Student: How does a small protein cover a greasy patch while also satisfying the exposed backbone of a strand and the charged arginines beside it? That is the problem at this site on the biotin carboxyl carrier protein of acetyl-CoA carboxylase from Nocardia.

The target is: MTTMDENATPTSELDAAQHDYLQILDAIQSGALRLLAGFPAQPSGLRIQVGEVTVEAQWPQGPGEAAVSAGAAPAPATDVATEVPVTDPVIRAPSVGVFYRSPQPGAEPFVAVGDRVSPGRQVGIVEAMKLMIPVTAEAGGVVTAILKQDGDSVQFDEPLFSYSPE

The starting minibinder, 87 residues long, is: GILEIYPFFKQKEEDGVLIIRGSITLRDKKSGLLILINHPLYFDVSNYSKKEKEKLRKSSYEEFKKFVEIAKKEIIIFRINLKLLNN

Co-folded model of the target and the binder:
Amino acid sequence: MTTMDENATPTSELDAAQHDYLQILDAIQSGALRLLAGFPAQPSGLRIQVGEVTVEAQWPQGPGEAAVSAGAAPAPATDVATEVPVTDPVIRAPSVGVFYRSPQPGAEPFVAVGDRVSPGRQVGIVEAMKLMIPVTAEAGGVVTAILKQDGDSVQFDEPLFSYSPE
Amino acid sequence: GILEIYPFFKQKEEDGVLIIRGSITLRDKKSGLLILINHPLYFDVSNYSKKEKEKLRKSSYEEFKKFVEIAKKEIIIFRINLKLLNN
């Protein structure tokens, strides 16, 4: 005598989602504890993200740095950002974070397509953990493309600009 | 899948303070695992000799390399554990 429960699917899907969420959270906790136990010193910040589940811990450090960790949790940066094959040399993100083309909202961008850049010229910003990290050109050339939009989440070493070297 | 590891380490001395900016980003696109480790250090070196500063710079870099190696090992274990959850 076996009866199929026709109404179990919505409840079963919700229960499975809660179970998956709790299992992911447990894995994050276990991984975080293993990382912290293994490190030679306590880091100032640790953020672990699996899908939509994020756990972040911050520890006060010397002057100024603790505040950096507190606000650096960007929106999930792990959209499927498939790298595009780029044959031109590129200027890459110096850190994971949020990319900005301008020093502040409403300001002119640091560079536009067709602009000439010299080594050391700032071309953008990546905000990570409340740090505004300048993106700079390492070589001279002319900007040929801007590969990310203002406010986009970016990964370390992700192409941000392409340029034609001089 | 592909495991991506992005260390970032820079040192700067400003106004008698040695500023060390260290971070590590680890990512596995298949599982959606992203780990960010921030390890900035600040040292008051206003009374340090050049030799003492250089020793501190070197030891800080060696410490950061240890963080990177430990993170590499743990992300592999972490990824294995996440794959087991999907089975």

Tutor: All structures and binding effects here come from computational prediction, not laboratory measurement. The binder's third strand pairs with the target strand running from Ser44 to Val50, while its helix lies across a target helix and the loop containing Phe39. Each step modifies the best design so far, which we call the reference.

Student: Is binding stronger or weaker with Ile37Thr/Pro40Val/Glu74Asp?

Tutor: Much weaker, by prediction. In the reference, binder Ile37 rests on target Phe39, binder Pro40 meets target Ser44, and binder Glu74 forms a salt bridge with target Arg34. The variant has no reliable placement. Threonine offers less greasy surface and aspartate less reach, but no single swap can be blamed.

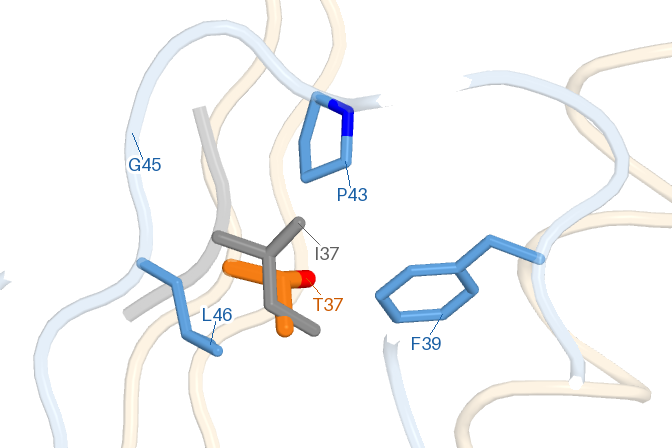
Ile37Thr is overlaid on the earlier pose near target Phe39 and Leu46, with the old side chain gray, the new one orange and target residues blue. The close-ups each come from a single predicted structure, whose polar contacts are dashed; the description keeps to bonds found in a majority of the models.

Student: Would Asn38Thr/His39Val/Ile70Leu bind better or worse than the reference?

Tutor: Far worse, the model suggests. Binder Asn38 normally makes backbone hydrogen bonds with target Ser44 and Gly45, binder His39 touches target Pro43, and binder Ile70 covers target Gly38 and Phe39. Strand and helix change together, and the new pose is too uncertain to show what gives way.

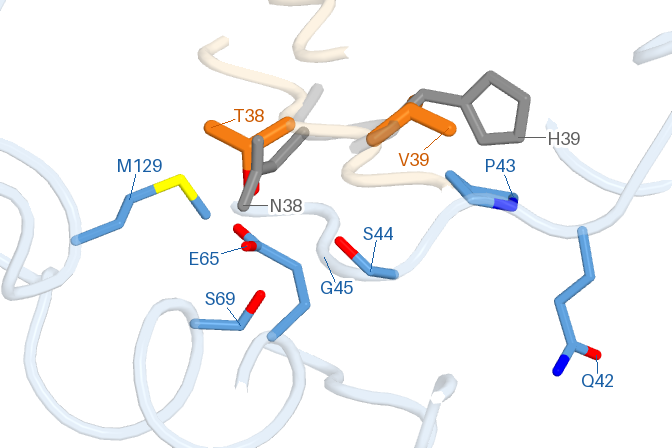
Asn38Thr/His39Val is overlaid on the earlier pose beside target Pro43, Ser44 and Gly45.

Student: How does Glu63Ile fare?

Tutor: It is predicted to fare worse. Glu63, on the binder helix, lies against target Pro40, and with isoleucine no dependable pose emerges. A branched, greasy residue may suit this spot less than a flexible, polar one, though the contact alone doesn't explain the loss.

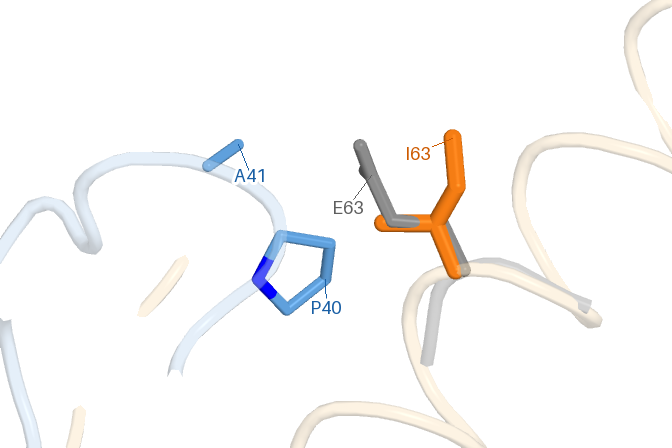
Glu63Ile is overlaid on the earlier pose near target Pro40 and Ala41.

Student: What does Ile37Asn/Glu63Lys/Lys66Glu do to affinity?

Tutor: It sharply lowers predicted affinity. A polar amide replaces the hydrocarbon against target Phe39, and both helix residues touching target Pro40 reverse charge. Either change could be costly, but the new contacts cannot be read with confidence.

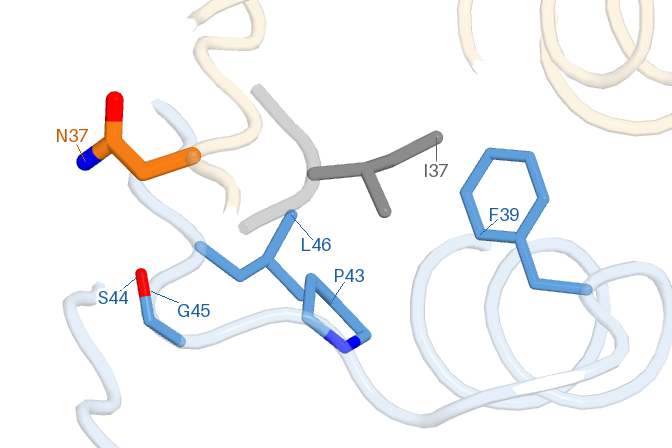
Ile37Asn is shown with target Phe39, Pro43 and Leu46.

Student: Does Ile37Phe make the association less stable?

Tutor: Yes, much less stable in the model. Isoleucine's packing against target Phe39 gives way to an uncertain pose. Phenylalanine is hydrophobic too, so I infer that this strand position needs a particular size and shape as well.

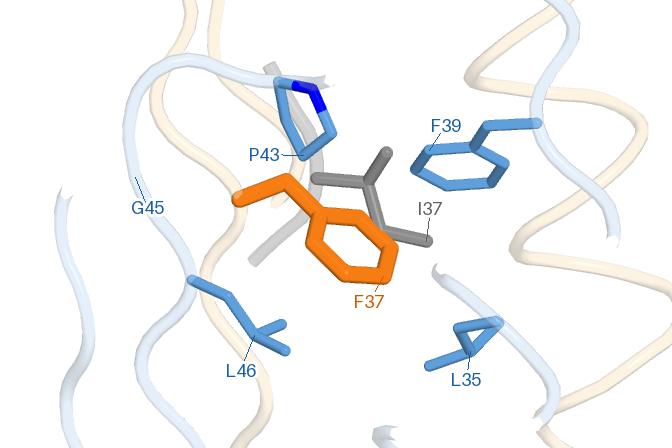
Ile37Phe is shown with target Leu35, Phe39 and Leu46.

Student: Tell me if Phe67Leu/Ile70Pro/Ile77Leu compromises binding.

Tutor: Yes, predicted binding suffers badly. Binder Phe67 spans target Phe39, Pro40, Ala41 and Pro43, with binder Ile70 on the same loop and binder Ile77 against target Arg34. The variant finds no convincing fit. Losing the ring could matter, and proline could disrupt the helix carrying all three.

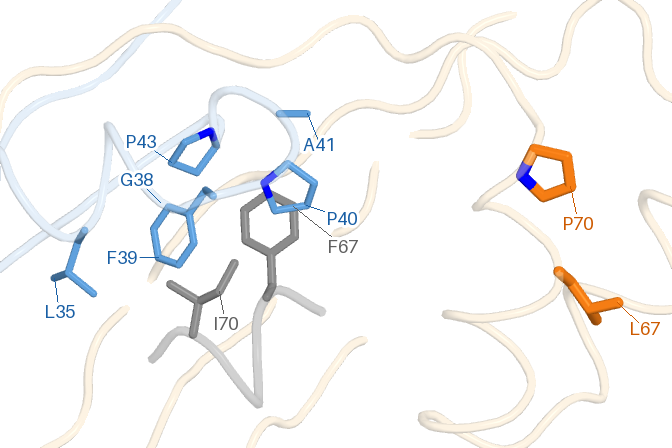
Phe67Leu/Ile70Pro is overlaid on the earlier pose near target Gly38, Phe39 and Pro40.

Student: Stronger or weaker with Leu36Glu/Lys66Gln/Phe78Met?

Tutor: Stronger, as modelled, so this becomes the reference. Binder Leu36 pairs its backbone with target Arg47 and touches target Met129. Glutamate keeps the pairing and now lies along Arg47, forming a salt bridge. Binder Gln66 still meets target Pro40, and binder Met78 keeps target Ile28, Gly31 and Ile48 but leaves Ala27. The pose shifts, bringing binder Leu33 onto target Val50. The charge pair is a plausible cause, though it isn't isolated.

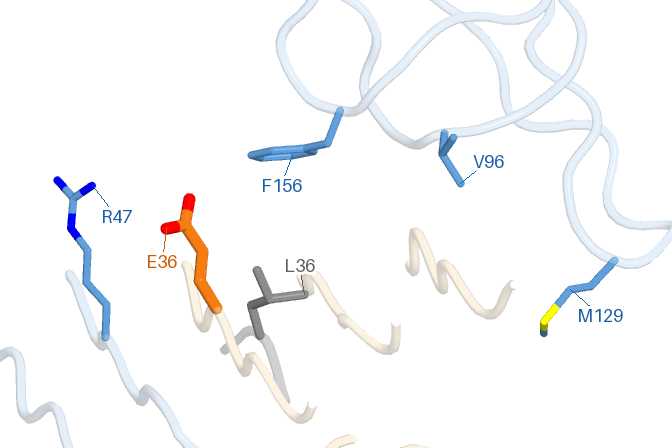
Leu36Glu is shown with target Arg47 and Met129.

Student: Would Glu74Met bind better or worse than that reference?

Tutor: Far worse, according to the prediction. Binder Glu74 lies against target Gly31, Arg34 and Leu35, pairing with the arginine's charge. Methionine is long but neutral, and yields no trustworthy pose. This lone swap suggests that the carboxylate matters.

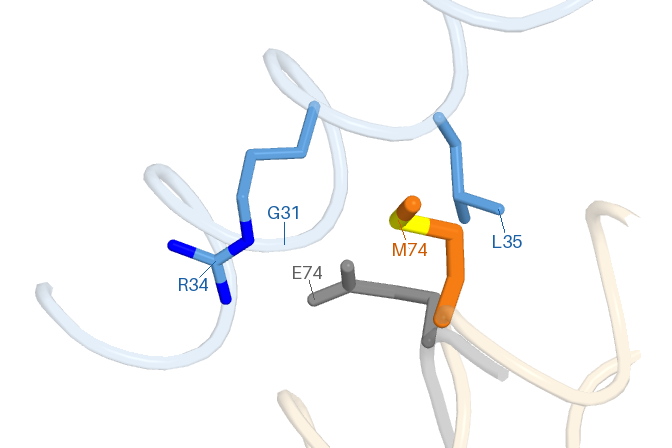
Glu74Met is overlaid on the earlier pose near target Gly31, Arg34 and Leu35.

Student: How does Ile70Leu fare by itself?

Tutor: Its computed binding is far worse. Binder Ile70 fits against target Gly38 and Phe39, whereas the leucine variant cannot be placed reliably. The residues are isomers, so shape is the likely issue: moving the branch one carbon outward may spoil a close fit over the glycine.

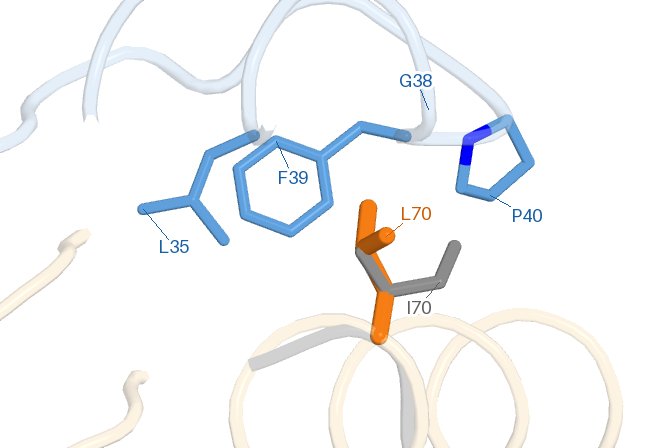
Ile70Leu is overlaid on the earlier pose near target Gly38 and Phe39.

Student: What happens to affinity with Phe8Leu/Leu34Tyr/Glu74Lys?

Tutor: It is expected to fall steeply. In the reference, binder Phe8, on the first strand, touches target Val96, and binder Leu34 pairs with target Gln49. The new arrangement is unresolved. Lysine would put a positive charge near target Arg34, so repulsion is plausible, though the other swaps may contribute.

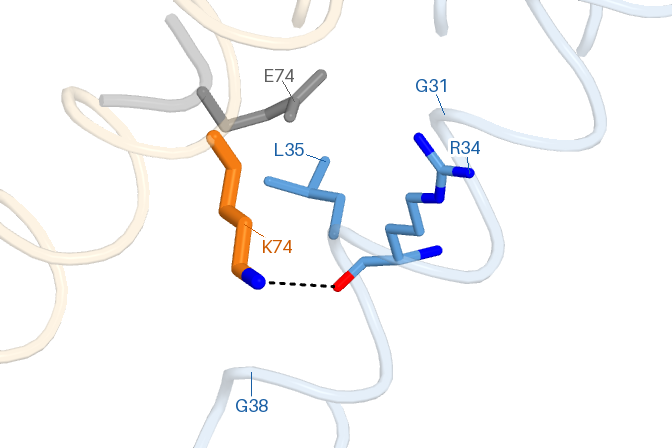
Glu74Lys is shown with target Gly31, Arg34 and Leu35.

Student: Is the association less stable with Glu74Tyr/Met78Ile/Leu82Ser?

Tutor: Yes, predicted stability drops greatly. The binder helix loses its acid for target Arg34, gains a branch where methionine meets target Ile28 and Ile48, and trades the leucine on target Ile24 and Val50 for a small polar residue. Any of these could hurt, and there is no credible pose to distinguish them.

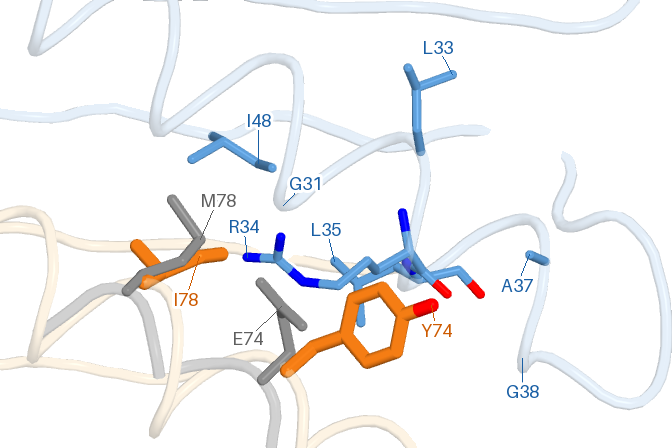
Glu74Tyr/Met78Ile is overlaid on the earlier pose near target Gly31, Arg34 and Ile48.

Student: Does Thr25Gln/Ile35Phe/Phe67Tyr compromise binding?

Tutor: Yes, modelled binding is weaker. Binder Thr25, on the second strand, only grazes target Phe156, and glutamine finds no lasting partner. Binder Phe35 keeps isoleucine's contact with target Ile48 and adds target Leu35. In the shifted pose, binder Tyr67 hydrogen bonds to the backbone of target Ala41 but loses the packing on target Pro43. New contacts need not add up to a better fit.

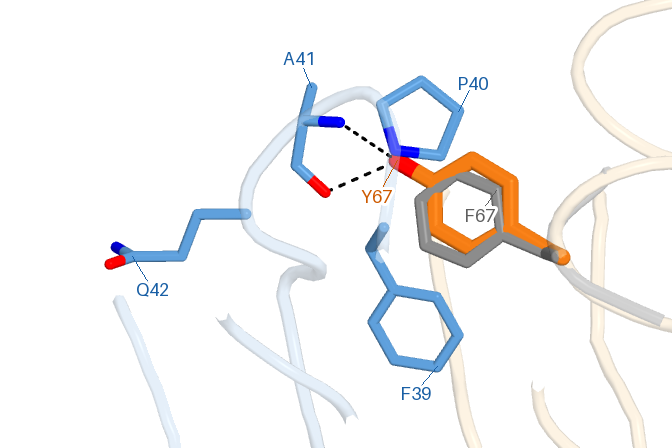
Phe67Tyr is shown near target Phe39, Pro40 and Ala41, with the old binder overlaid on the new pose.

Student: Which word fits binding with Ile35Leu/His39Leu/Pro40Glu, stronger or weaker?

Tutor: Weaker, by a wide predicted margin. These binder strand positions ordinarily touch target Ile48, skim target Ala41 through Ser44, and rest on Ser44, respectively. The variant's placement is uncertain, so the contacts leave the loss unexplained.

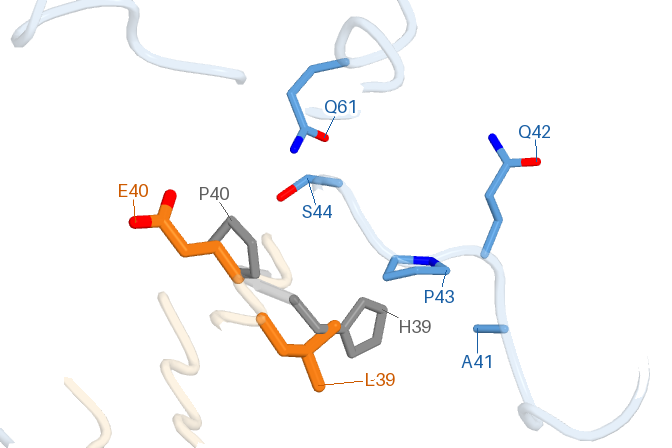
His39Leu/Pro40Glu is overlaid on the earlier pose near target Gln42, Pro43 and Ser44.

Student: Would Leu34Thr/Pro40Asn/Asn81Glu bind better or worse?

Tutor: Better in the prediction, and all three swaps carry forward. Binder Thr34, a residue type that favors strands, keeps the backbone bond to target Gln49 without leucine's packing. As the pose adjusts, binder Asn40 replaces proline's packing on target Ser44 with a backbone hydrogen bond, while binder Asn38 loses one of its bonds to that serine. Binder Asn81 hardly reaches target Arg34, but glutamate gives it a second acidic partner. The credit cannot be divided.

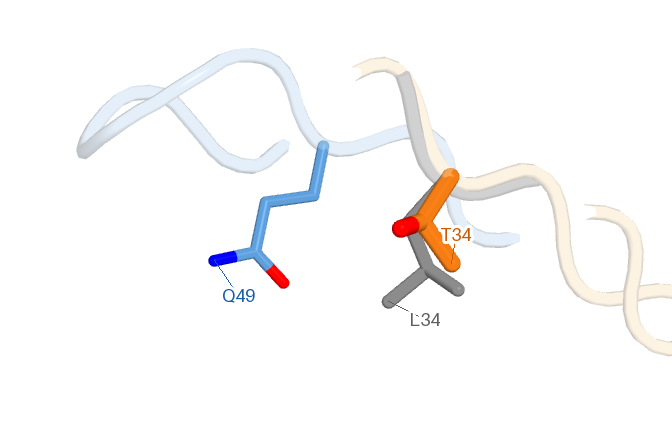
Leu34Thr is shown beside target Gln49, with the old binder overlaid on the new pose.

Student: How does Thr34Gln/Ala71Glu/Glu74Tyr fare against the reference?

Tutor: Far worse, as computed. Binder Gln34 keeps the backbone bond and adds packing on target Gln49. Binder Glu71 presses on target Leu35, which alanine only brushes, and binder Tyr74 touches target Arg34 without a salt bridge. The binder shifts, gaining some contacts and losing others, including its Glu36 packing on target Arg47. The missing charge pair and an acid against leucine may both be costly.

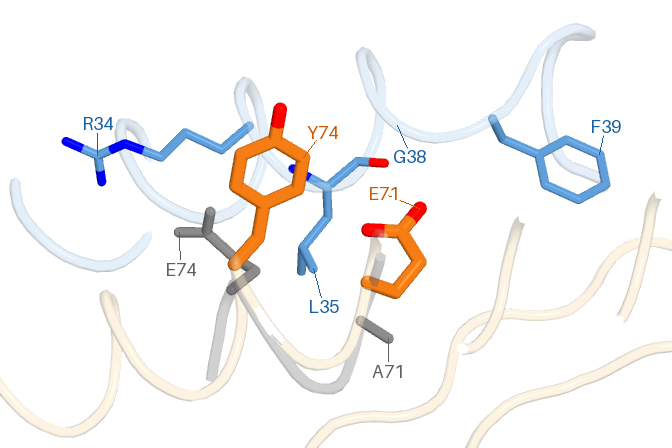
Ala71Glu/Glu74Tyr is shown near target Arg34 and Leu35, with the old binder overlaid on the new pose.

Student: What does Ile70Val do to affinity?

Tutor: Nothing meaningful; predicted affinity holds steady, and the reference keeps isoleucine. Valine still covers target Gly38 and Phe39 despite a shifted pose. Like isoleucine and unlike leucine, it branches at the beta carbon, which suggests that this branch matters more than the extra carbon.

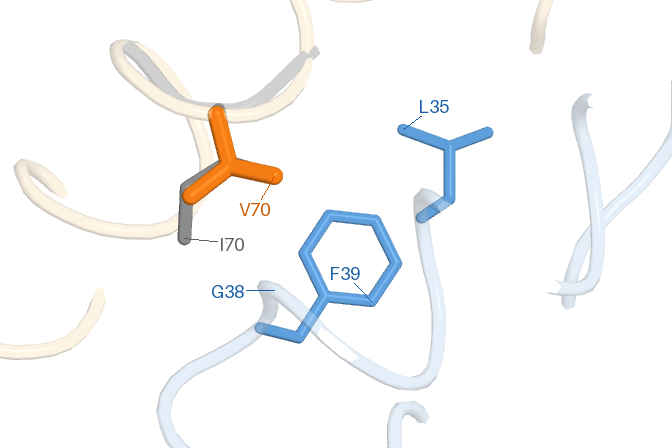
Ile70Val is shown near target Gly38 and Phe39, with the old binder overlaid on the new pose.

Student: Does Gly32Glu make the association less stable?

Tutor: No, it is predicted to be more stable, making this the reference. Binder Gly32 only skims target Gln49, Val50 and Gly51. Glutamate lies against Gly51 and bonds with it backbone to backbone. The pose shifts, and binder Leu33 and Ile35 lose contact with target Val50 and Leu35, respectively. No new salt bridge appears, so the benefit may come from replacing a flexible glycine and extending the strand pairing.

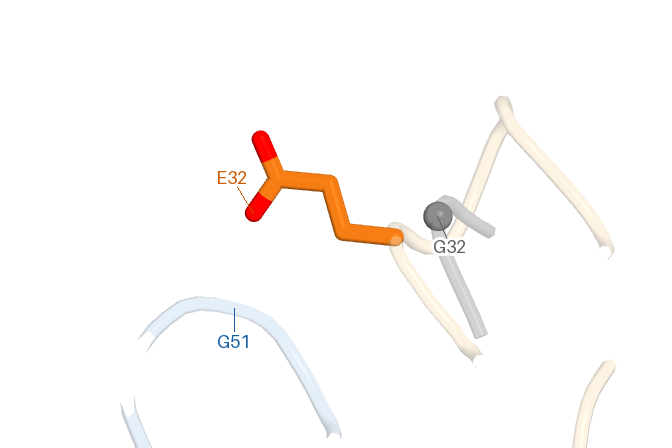
Gly32Glu is shown beside target Gly51, with the old binder overlaid on the new pose.

Student: Tell me whether His39Val/Gln66Trp/Ile70Leu compromises binding.

Tutor: Yes, severely, in the model. Binder Val39 touches target Phe39 and Pro43 but lacks histidine's hydrogen bond to the backbone of target Gln42. Binder Trp66 loses glutamine's contact with target Pro40, and binder Leu70 keeps only target Gly38. The shift brings new packing on target Leu35 and Leu46 but pulls binder Ile37 off target Phe39 and binder Phe67 off target Pro40. Leucine is a suspect, given its earlier solo result, but may not act alone.

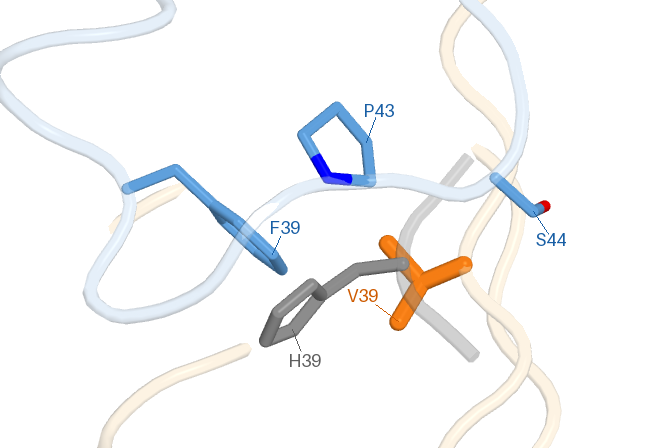
His39Val is shown near target Phe39, Pro43 and Ser44, with the old binder overlaid on the new pose.

Student: Which design is best overall?

Tutor: The one carrying Gly32Glu/Leu34Thr/Leu36Glu/Pro40Asn/Lys66Gln/Phe78Met/Asn81Glu. It is predicted to bind far better than the start, with a confidently modelled interface.

Its sequence is: GILEIYPFFKQKEEDGVLIIRGSITLRDKKSELTIEINHNLYFDVSNYSKKEKEKLRKSSYEEFKQFVEIAKKEIIIMRIELKLLNN

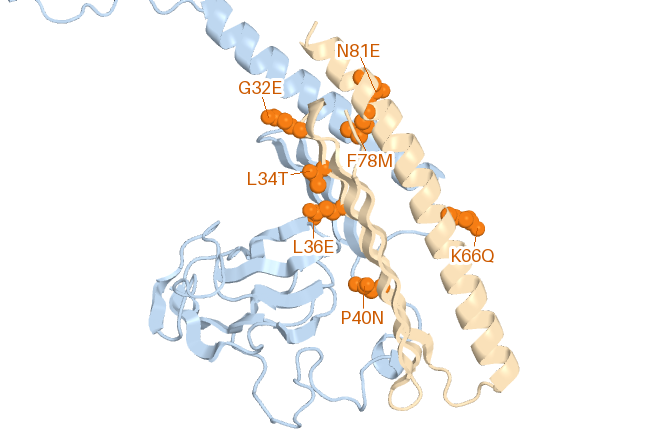
The whole final complex shows the target in pale blue and the binder in pale orange, with side chains that differ from the start as orange spheres.

Student: So what does this target want from a binder?

Tutor: The predictions favor a binder strand, positions 32 to 40, that hydrogen bonds along target Ser44 to Gly51, with glutamate preferred over glycine at 32. They also favor acids facing the arginines: binder Glu36 for target Arg47, and binder Glu74 and Glu81 for target Arg34. Of those three, only Glu74 is supported by a lone swap.

Around target Phe39, they favor closely fitted hydrophobic binder residues: isoleucine at 37, isoleucine or valine at 70, and probably phenylalanine at 67. Binder Met78 and Leu82 cover the greasy surface at target Ile28, Ile48 and Val50. The predictions argue against removing the binder's charge at 74, or placing phenylalanine at 37, leucine at 70 or isoleucine at 63. Even where the site is greasy, shape appears to count as much as hydrophobicity.